# Shaping a minibinder against HigA

The surface this binder covers is built mostly from helices, with loops alongside, and mixes hydrophobic side chains with acidic and basic ones. It belongs to a HigA family addiction module antidote protein, the antitoxin of a bacterial toxin–antitoxin pair. All structures and binding outcomes here are computed, and none has been tested in the laboratory.

Target sequence: MTNGESASSGRKEAPALPTWKSSTTTDRRRGMREPIHPGETLREDLDALGMSAAELARRIEVPTNRITGILNGRRAITGDTALRLGRFFGTTGEFWLNLQKLYELRLAEEKSGAAIARLPALDSGTDLHPAG

Starting minibinder, 94 residues: MTPEEAFKEALKAAKSFDKDDSDASYEFDVFAAMRDLYKATKKDKSMSKKEKKKFFKERKEKVKKELDKVEKELKKRGYTPNYERLDHYERRVV

Predicted complex (target, then binder):
């Protein structure tokens, strides 16, 4: 019954954020708002349609457990899934990947924000990128 | 949460851009609040479907105006406001 975060962290492309240093001392961020997994948005859409996870999975031709894993917060939305969801819901695939991006960034800030804020910026000893 | 309360939170989040804070935090706050507005509007039993769509669209446009004000700053940082999500919620609010 170890549910944990075995959420396959297959999402690799962490975006590079050149403005990260600007909030190195932001403090009240912890506990302000909990990260929202994209599965919550998918669940909202399925509820609005009255559609089950199994029916969605059939419609976009993926295994049902891929959909239930996303709905339960255990699975990331990958590029393949994002494209299939976009086709079905009439959005871009980027719509779904942006939800995943926001979740991953918010989760990383919540877990590691203080440690990340302590990292030296590349241009602290040069003028390549004025840190402001 | 009522639809008006959710809108006030969304507008407050959109007006709260702080160049010293994380861009991800700002973008997340705005869209989390817009999601609350969507859910509250969809559940509201005092509005007809046509009224819900008009209510959401008008408030969406006010939030977009605030996003437009900071769009240049966000683009300098590699971010683009997620307008598609707002349009998606407008289509689904009824």
């Amino acid at each position: 019954m170890t549910n944990g975060e075995s959420a396959s962290s297959g999402r690799k492309e962490a975006p590079a954020l050149p403005t990260w240093k600007s909030s190195t001392t932001t403090d009240r961020r912890r506990g302000m708002r909990e990260p929202i997994h994209p599965g919550e948005t998918l669940r909202e859409d399925l509820d609005a349609l009255g559609m089950s996870a199994a029916e969605l999975a059939r419609r976009i031709e993926v295994p049902t457990n891929r959909i239930t894993g996303i709905l339960n917060g255990r699975r990331a939305i990958t590029g393949d899934t994002a494209l299939r969801l976009g086709r079905f819901f009439g959005t871009t695939g980027e719509f779904w990947l942006n939800l995943q991006k926001l979740y991953e960034l918010r989760l990383a800030e919540e877990k590691s924000g203080a440690a990340i804020a302590r990292l030296p910026a590349l241009d602290s000893g040069t003028d390549l990128h004025p840190a402001g | 949460m009522t639809p008006e309360e959710a809108f006030k939170e969304a507008l407050k989040a959109a007006k709260s851009f702080d160049k010293d804070d994380s861009d991800a935090s700002y973008e997340f706050d705005v869209f989390a609040a817009m999601r609350d507005l969507y859910k509250a509007t969809k559940k509201d039993k005092s509005m007809s479907k046509k009224e819900k769509k008009k209510f959401f669209k008008e408030r969406k446009e006010k939030v977009k105006k605030e996003l437009d004000k900071v769009e240049k700053e966000l683009k300098k940082r590699g971010y683009t406001p997620n307008y598609e999500r707002l349009d998606h919620y407008e289509r689904r609010v009824v």

Each mutant is made from, and compared with, the best design so far, called the reference.

## K to L at position 39

Binder K39, in helix 2, grazes target E44. What happens if leucine replaces it?

The mutant ranks worse, and the model cannot place it reliably. Losing a positive charge near the glutamate may weaken a useful attraction.

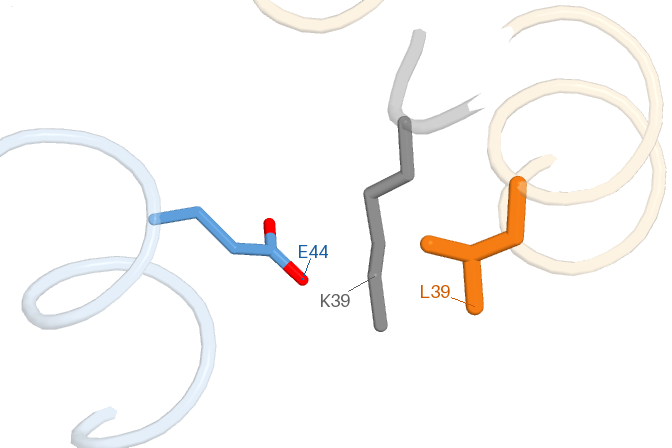
K to L at position 39 beside target E44, with the old side chain gray, the new one orange and the target's residues blue. The close-ups each come from a single predicted structure, whose polar contacts are dashed; some don't hold up in repeat predictions, and the text doesn't count them.

## H to W at position 88

In helix 4, binder H88 hydrogen-bonds to target D45 and rests against D45, T91 and F95. How does tryptophan fare here?

It makes a poorer predicted binder, with no dependable placement. The fused rings may be too bulky, or may misalign the hydrogen bond.

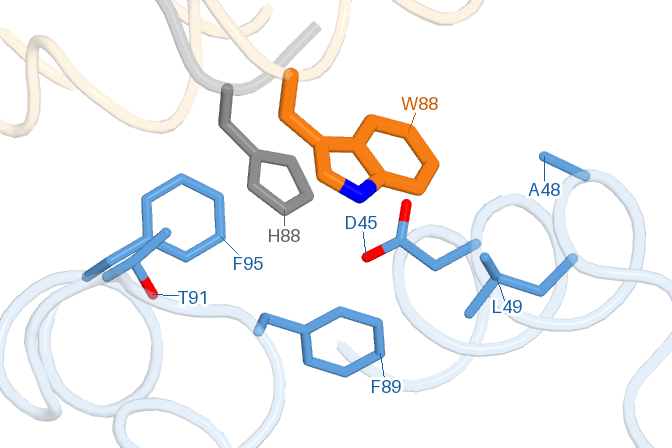
H to W at position 88, with target D45, T91 and F95.

## D to P at position 23, K to L at position 39

Binder D23 has no lasting target contact, while K39 skims target E44. What if proline at 23 accompanies leucine at 39?

This mutant ranks better and becomes the reference, carrying both mutations forward. P23 makes no steady contact, and L39 still only skims target E44. Since leucine alone ranks worse, proline appears responsible, perhaps by stiffening the start of helix 2, where its ring is easily accommodated.

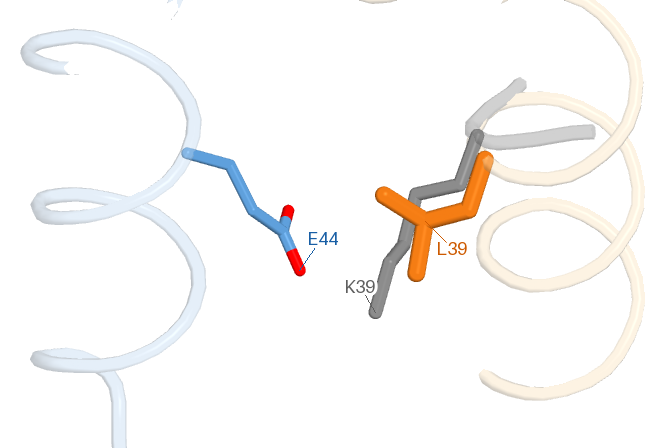
K to L at position 39, with target E44.

## F to W at position 28

Binder F28, in helix 2, nestles against target R33, P35, I36 and R106. What does a larger aromatic side chain do?

Tryptophan underperforms badly in silico, and no trustworthy complex emerges. The space beside this target loop may be too tight for it.

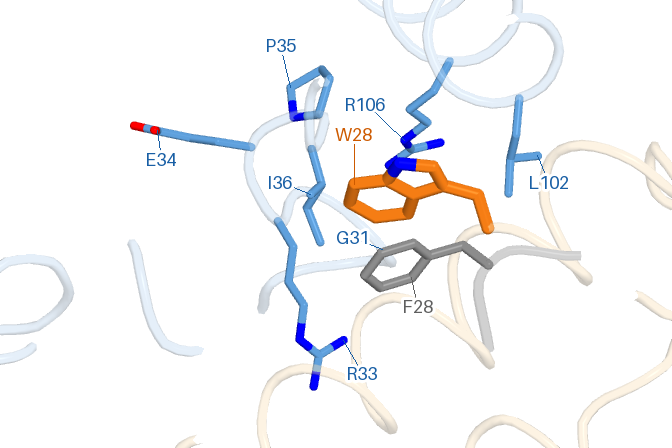
F to W at position 28, with target R33, P35, I36 and R106.

## Y to F at position 38, N to Q at position 82

Binder Y38, in helix 2, brushes target E44 and A48, and binder loop residue N82 brushes target N98. Does removing a hydroxyl and lengthening an amide side chain matter?

The mutant ranks about the same, so the reference stays. The binder shifts, with Q82 settling against target N98 and F38 grazing only E44. Closer contact alone need not improve a design.

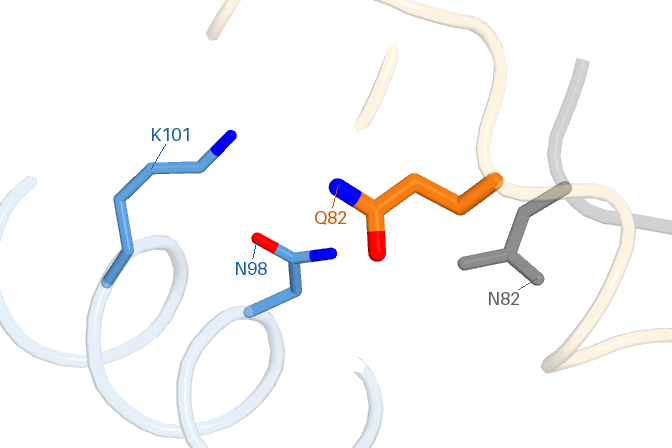
N to Q at position 82, with target N98 and K101.

## D to N at position 36, E to R at position 84

Binder D36, in helix 2, forms a salt bridge with target R33. Binder E84, in helix 4, lies against target T91, T92 and F95 and hydrogen-bonds to T92's backbone and side chain. What follows from neutralizing one charge and reversing the other?

By the model, the mutant is less likely to bind, and its position is uncertain. Asparagine cannot form the salt bridge, and arginine cannot accept hydrogen bonds as glutamate does, so either could be responsible.

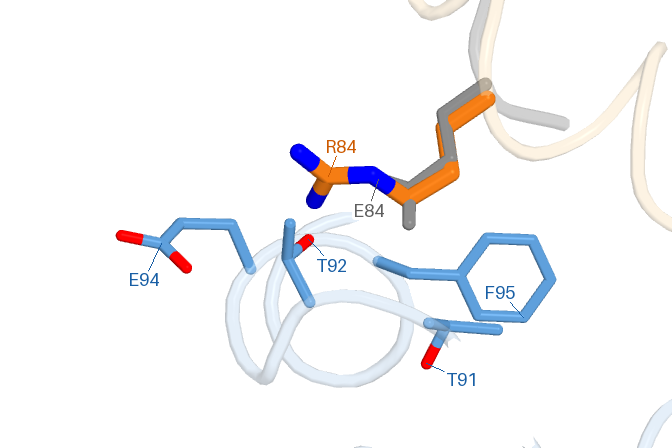
E to R at position 84, overlaid on the reference pose, with target T91, T92 and F95.

## D to W at position 29, R to G at position 35

On binder helix 2, D29 lightly touches target R33 and R106, while R35 forms salt bridges with target E40 and E44. How do tryptophan and glycine compare?

The pair ranks far worse and finds no convincing fit. Glycine removes the charge and may loosen the helix, while tryptophan may crowd the target's arginines. Their effects cannot be separated.

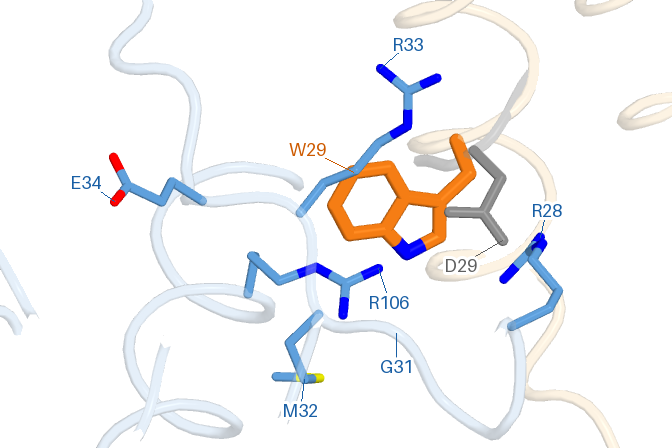
D to W at position 29, overlaid on the reference pose, with target R33 and R106.

## A to E at position 32

Binder A32, in helix 2, sits against target R33. What does glutamate do beside that arginine?

It gives a much poorer predicted binder, with no reliable docking arrangement. Opposite charges attract, but this spot probably lacks room for the longer side chain.

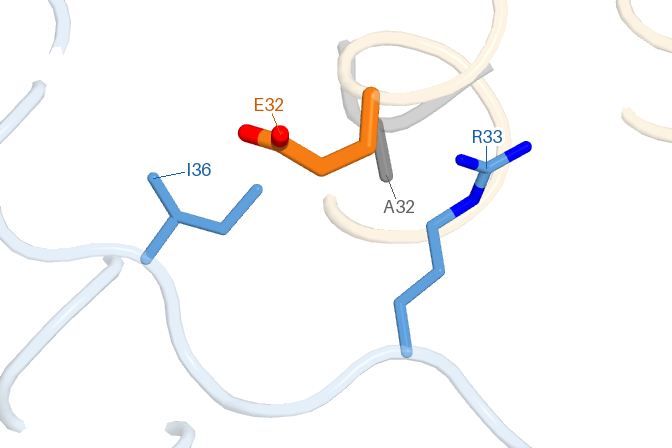
A to E at position 32, with target R33 and I36.

## F to V at position 28

Return to binder F28, lodged against target R33, P35, I36 and R106. What about something smaller?

Valine ranks far worse, leaving the binder's placement unresolved. It probably cannot span the surface the ring covers, and its branched shape suits helices less well.

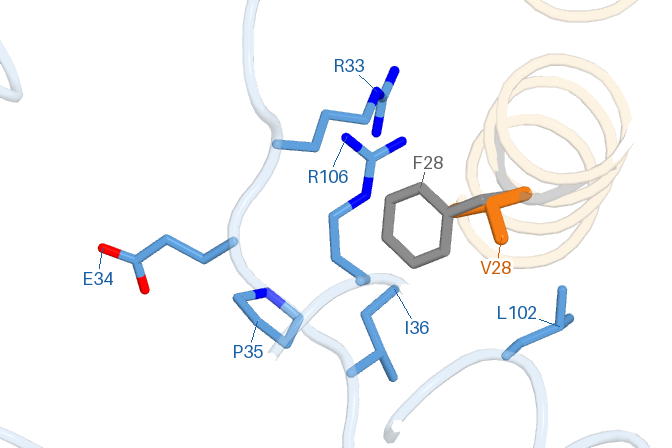
F to V at position 28, overlaid on the reference pose, with target R33, P35, I36 and R106.

## D to M at position 21

Binder D21 lies in the loop before helix 2, without persistent target contact. Does methionine change anything?

The mutant outperforms the reference in silico and replaces it. M21 has no persistent contact either, so the contacts leave this gain unexplained.

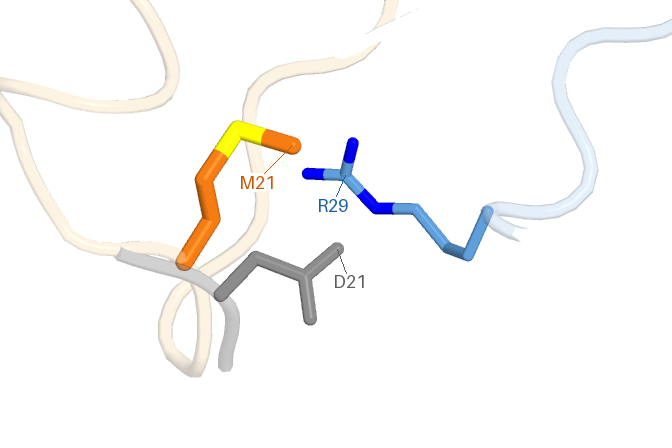
D to M at position 21, with target R29.

## K to R at position 12

Binder K12, in helix 1, also lacks a steady partner on the target. What comes of exchanging one positive side chain for another?

The model finds this mutant much less likely to bind and cannot dock it with confidence. The contacts offer no explanation for so large an effect.

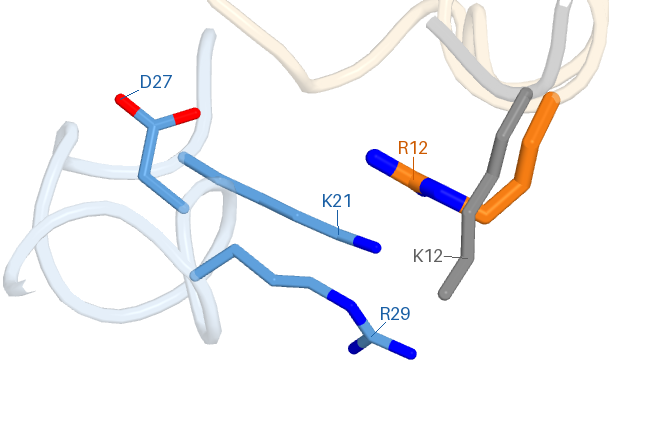
K to R at position 12, with target K21, D27 and R29.

## D to L at position 29, R to N at position 92

Binder D29 just reaches target R106, and binder R92, in helix 4, forms a salt bridge with target D45. What if both become uncharged?

The result is a far poorer predicted binder with no settled orientation. Both old charges complement their target neighbors, so either loss could matter.

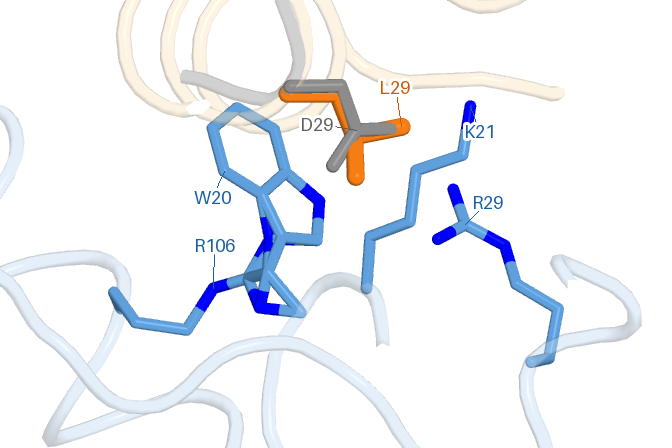
D to L at position 29, overlaid on the reference pose, with target R29 and R106.

## F to V at position 28, R to K at position 92

Binder F28 covers target R33, P35, I36 and R106, while binder R92 pairs with target D45. How does valine behave alongside a lysine that preserves the charge?

The mutant ranks worse. It docks differently, with V28 against target F95 and N98 and K92 grazing target E44. Losing the ring plausibly frees the binder from its earlier seat, though lysine may contribute.

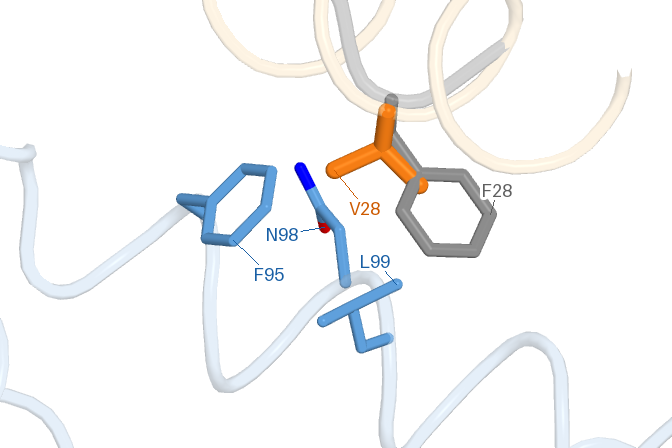
F to V at position 28, with the old binder overlaid on the new pose, beside target F95, N98 and L99.

## F to Y at position 28, H to Y at position 88

Binder F28 meets target R33, P35, I36 and R106, while binder H88 hydrogen-bonds to target D45 and leans on D45 and F95. What does tyrosine do in both places?

This mutant ranks far better and becomes the reference. Y28 hydrogen-bonds to the backbone of target I36 and presses against I36, L102 and R106. Y88 keeps the hydrogen bond to target D45 while contacting T41, D45, T91 and F95.

The binder also shifts. Its S25 gains hydrogen bonds to target R106 and its E27 bonds to target N98, while its F31 and A32 lose contact with target I36 and R33, respectively. A single ring tipped with a hydroxyl seems to suit both partly polar sites, but neither mutation can be credited alone.

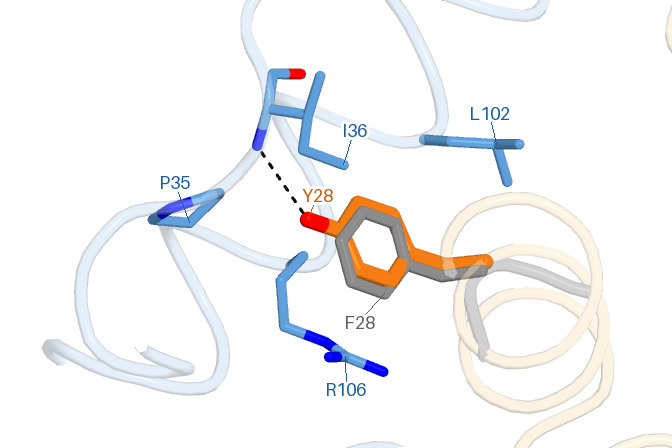
F to Y at position 28, with the old binder overlaid on the new pose, beside target P35, I36, L102 and R106.

## E to N at position 84

Binder E84 still hydrogen-bonds to target T92 and lies along T91, T92 and F95. How does a shorter, neutral side chain perform?

Asparagine underperforms in silico. N84 holds no steady target contact, suggesting that this site needs glutamate's reach, its negative charge, or both.

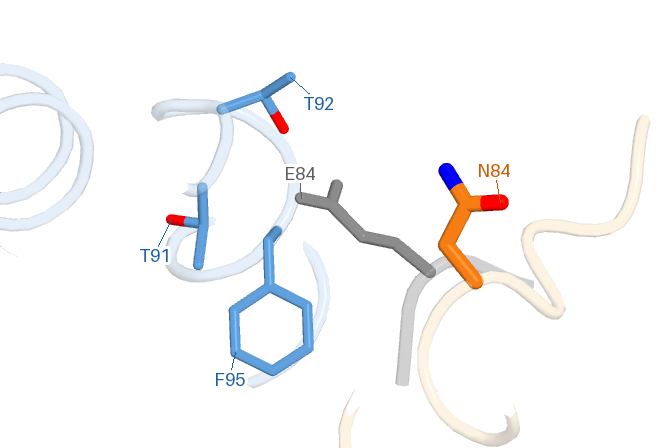
E to N at position 84, with target T91, T92 and F95.

## R to F at position 85

Binder R85, in helix 4, rests on target F95. What happens when it too becomes phenylalanine?

The mutant is a better predicted binder and is the new reference. F85 itself only brushes target F95. Elsewhere, binder F31 gains contact with target I36 and L99, and binder S25 hydrogen-bonds to target E109, although binder D36 loses a salt bridge with target R30. Removing a charge beside a hydrophobic patch may let the wider interface settle.

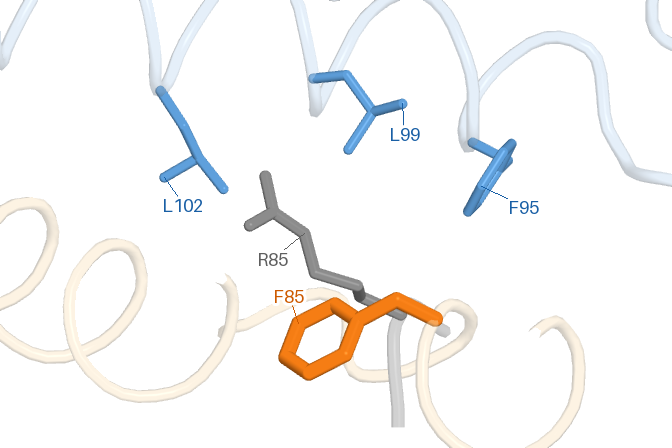
R to F at position 85, with target F95, L99 and L102.

## S to Y at position 25, D to E at position 36

Binder S25, in helix 2, hydrogen-bonds to target R106 and E109, and binder D36 pairs with target R33. What if both side chains grow?

Binding becomes less likely, by the model. Y25 lies against target L105 and E109 without serine's hydrogen bonds, and E36 has no steady partner. Binder Y28 gains a hydrogen bond to the backbone of target E34, but binder D29 loses its salt bridge with target R106. The shorter residues probably fit this polar network better, though either mutation could cause the decline.

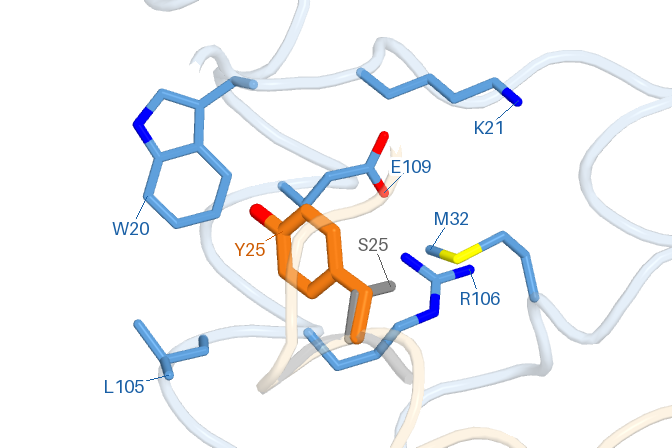
S to Y at position 25, with target L105, R106 and E109.

## What does this target want from a binder?

The best design ranks far better than the start and has a confidently modelled interface. It carries M21, P23, Y28, L39, F85 and Y88.

Final sequence: MTPEEAFKEALKAAKSFDKDMSPASYEYDVFAAMRDLYLATKKDKSMSKKEKKKFFKERKEKVKKELDKVEKELKKRGYTPNYEFLDYYERRVV

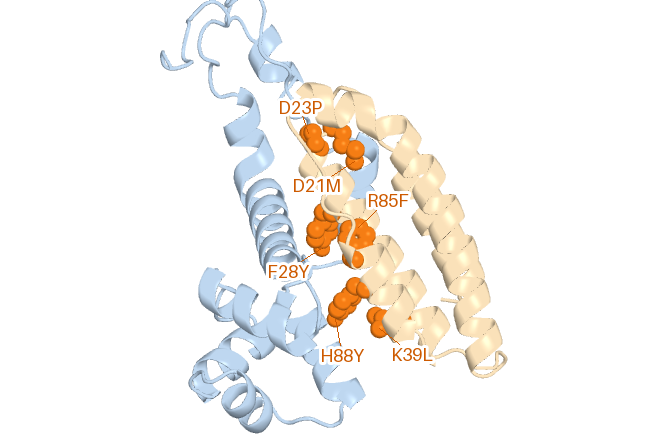
The whole final complex, with the target pale blue, the binder pale orange and side chains that differ from the start as orange spheres.

The predictions favor an interface carried by binder helices 2 and 4, with tyrosines at 28 and 88 combining packing with hydrogen bonds to target I36 and D45. Binder F31 covers hydrophobic target I36, L99 and L102, and phenylalanine is preferred over arginine at binder position 85.

Around these rings, the models favor matched polar partners: binder S25 with target R106 and E109, binder D29 and D36 with target arginines, binder R35 and R92 with target acids, and binder E84 with target T92. The binder's M21 and P23 are favored without steady contact.

The predictions argue against tryptophan at binder positions 28 or 88, valine at 28, glutamate at 32, asparagine at 84 and arginine at 12. Leucine at 39 is supported only alongside P23, and mutants that disrupt the salt bridges at 35, 36 or 92 all rank worse, though each also carries another mutation.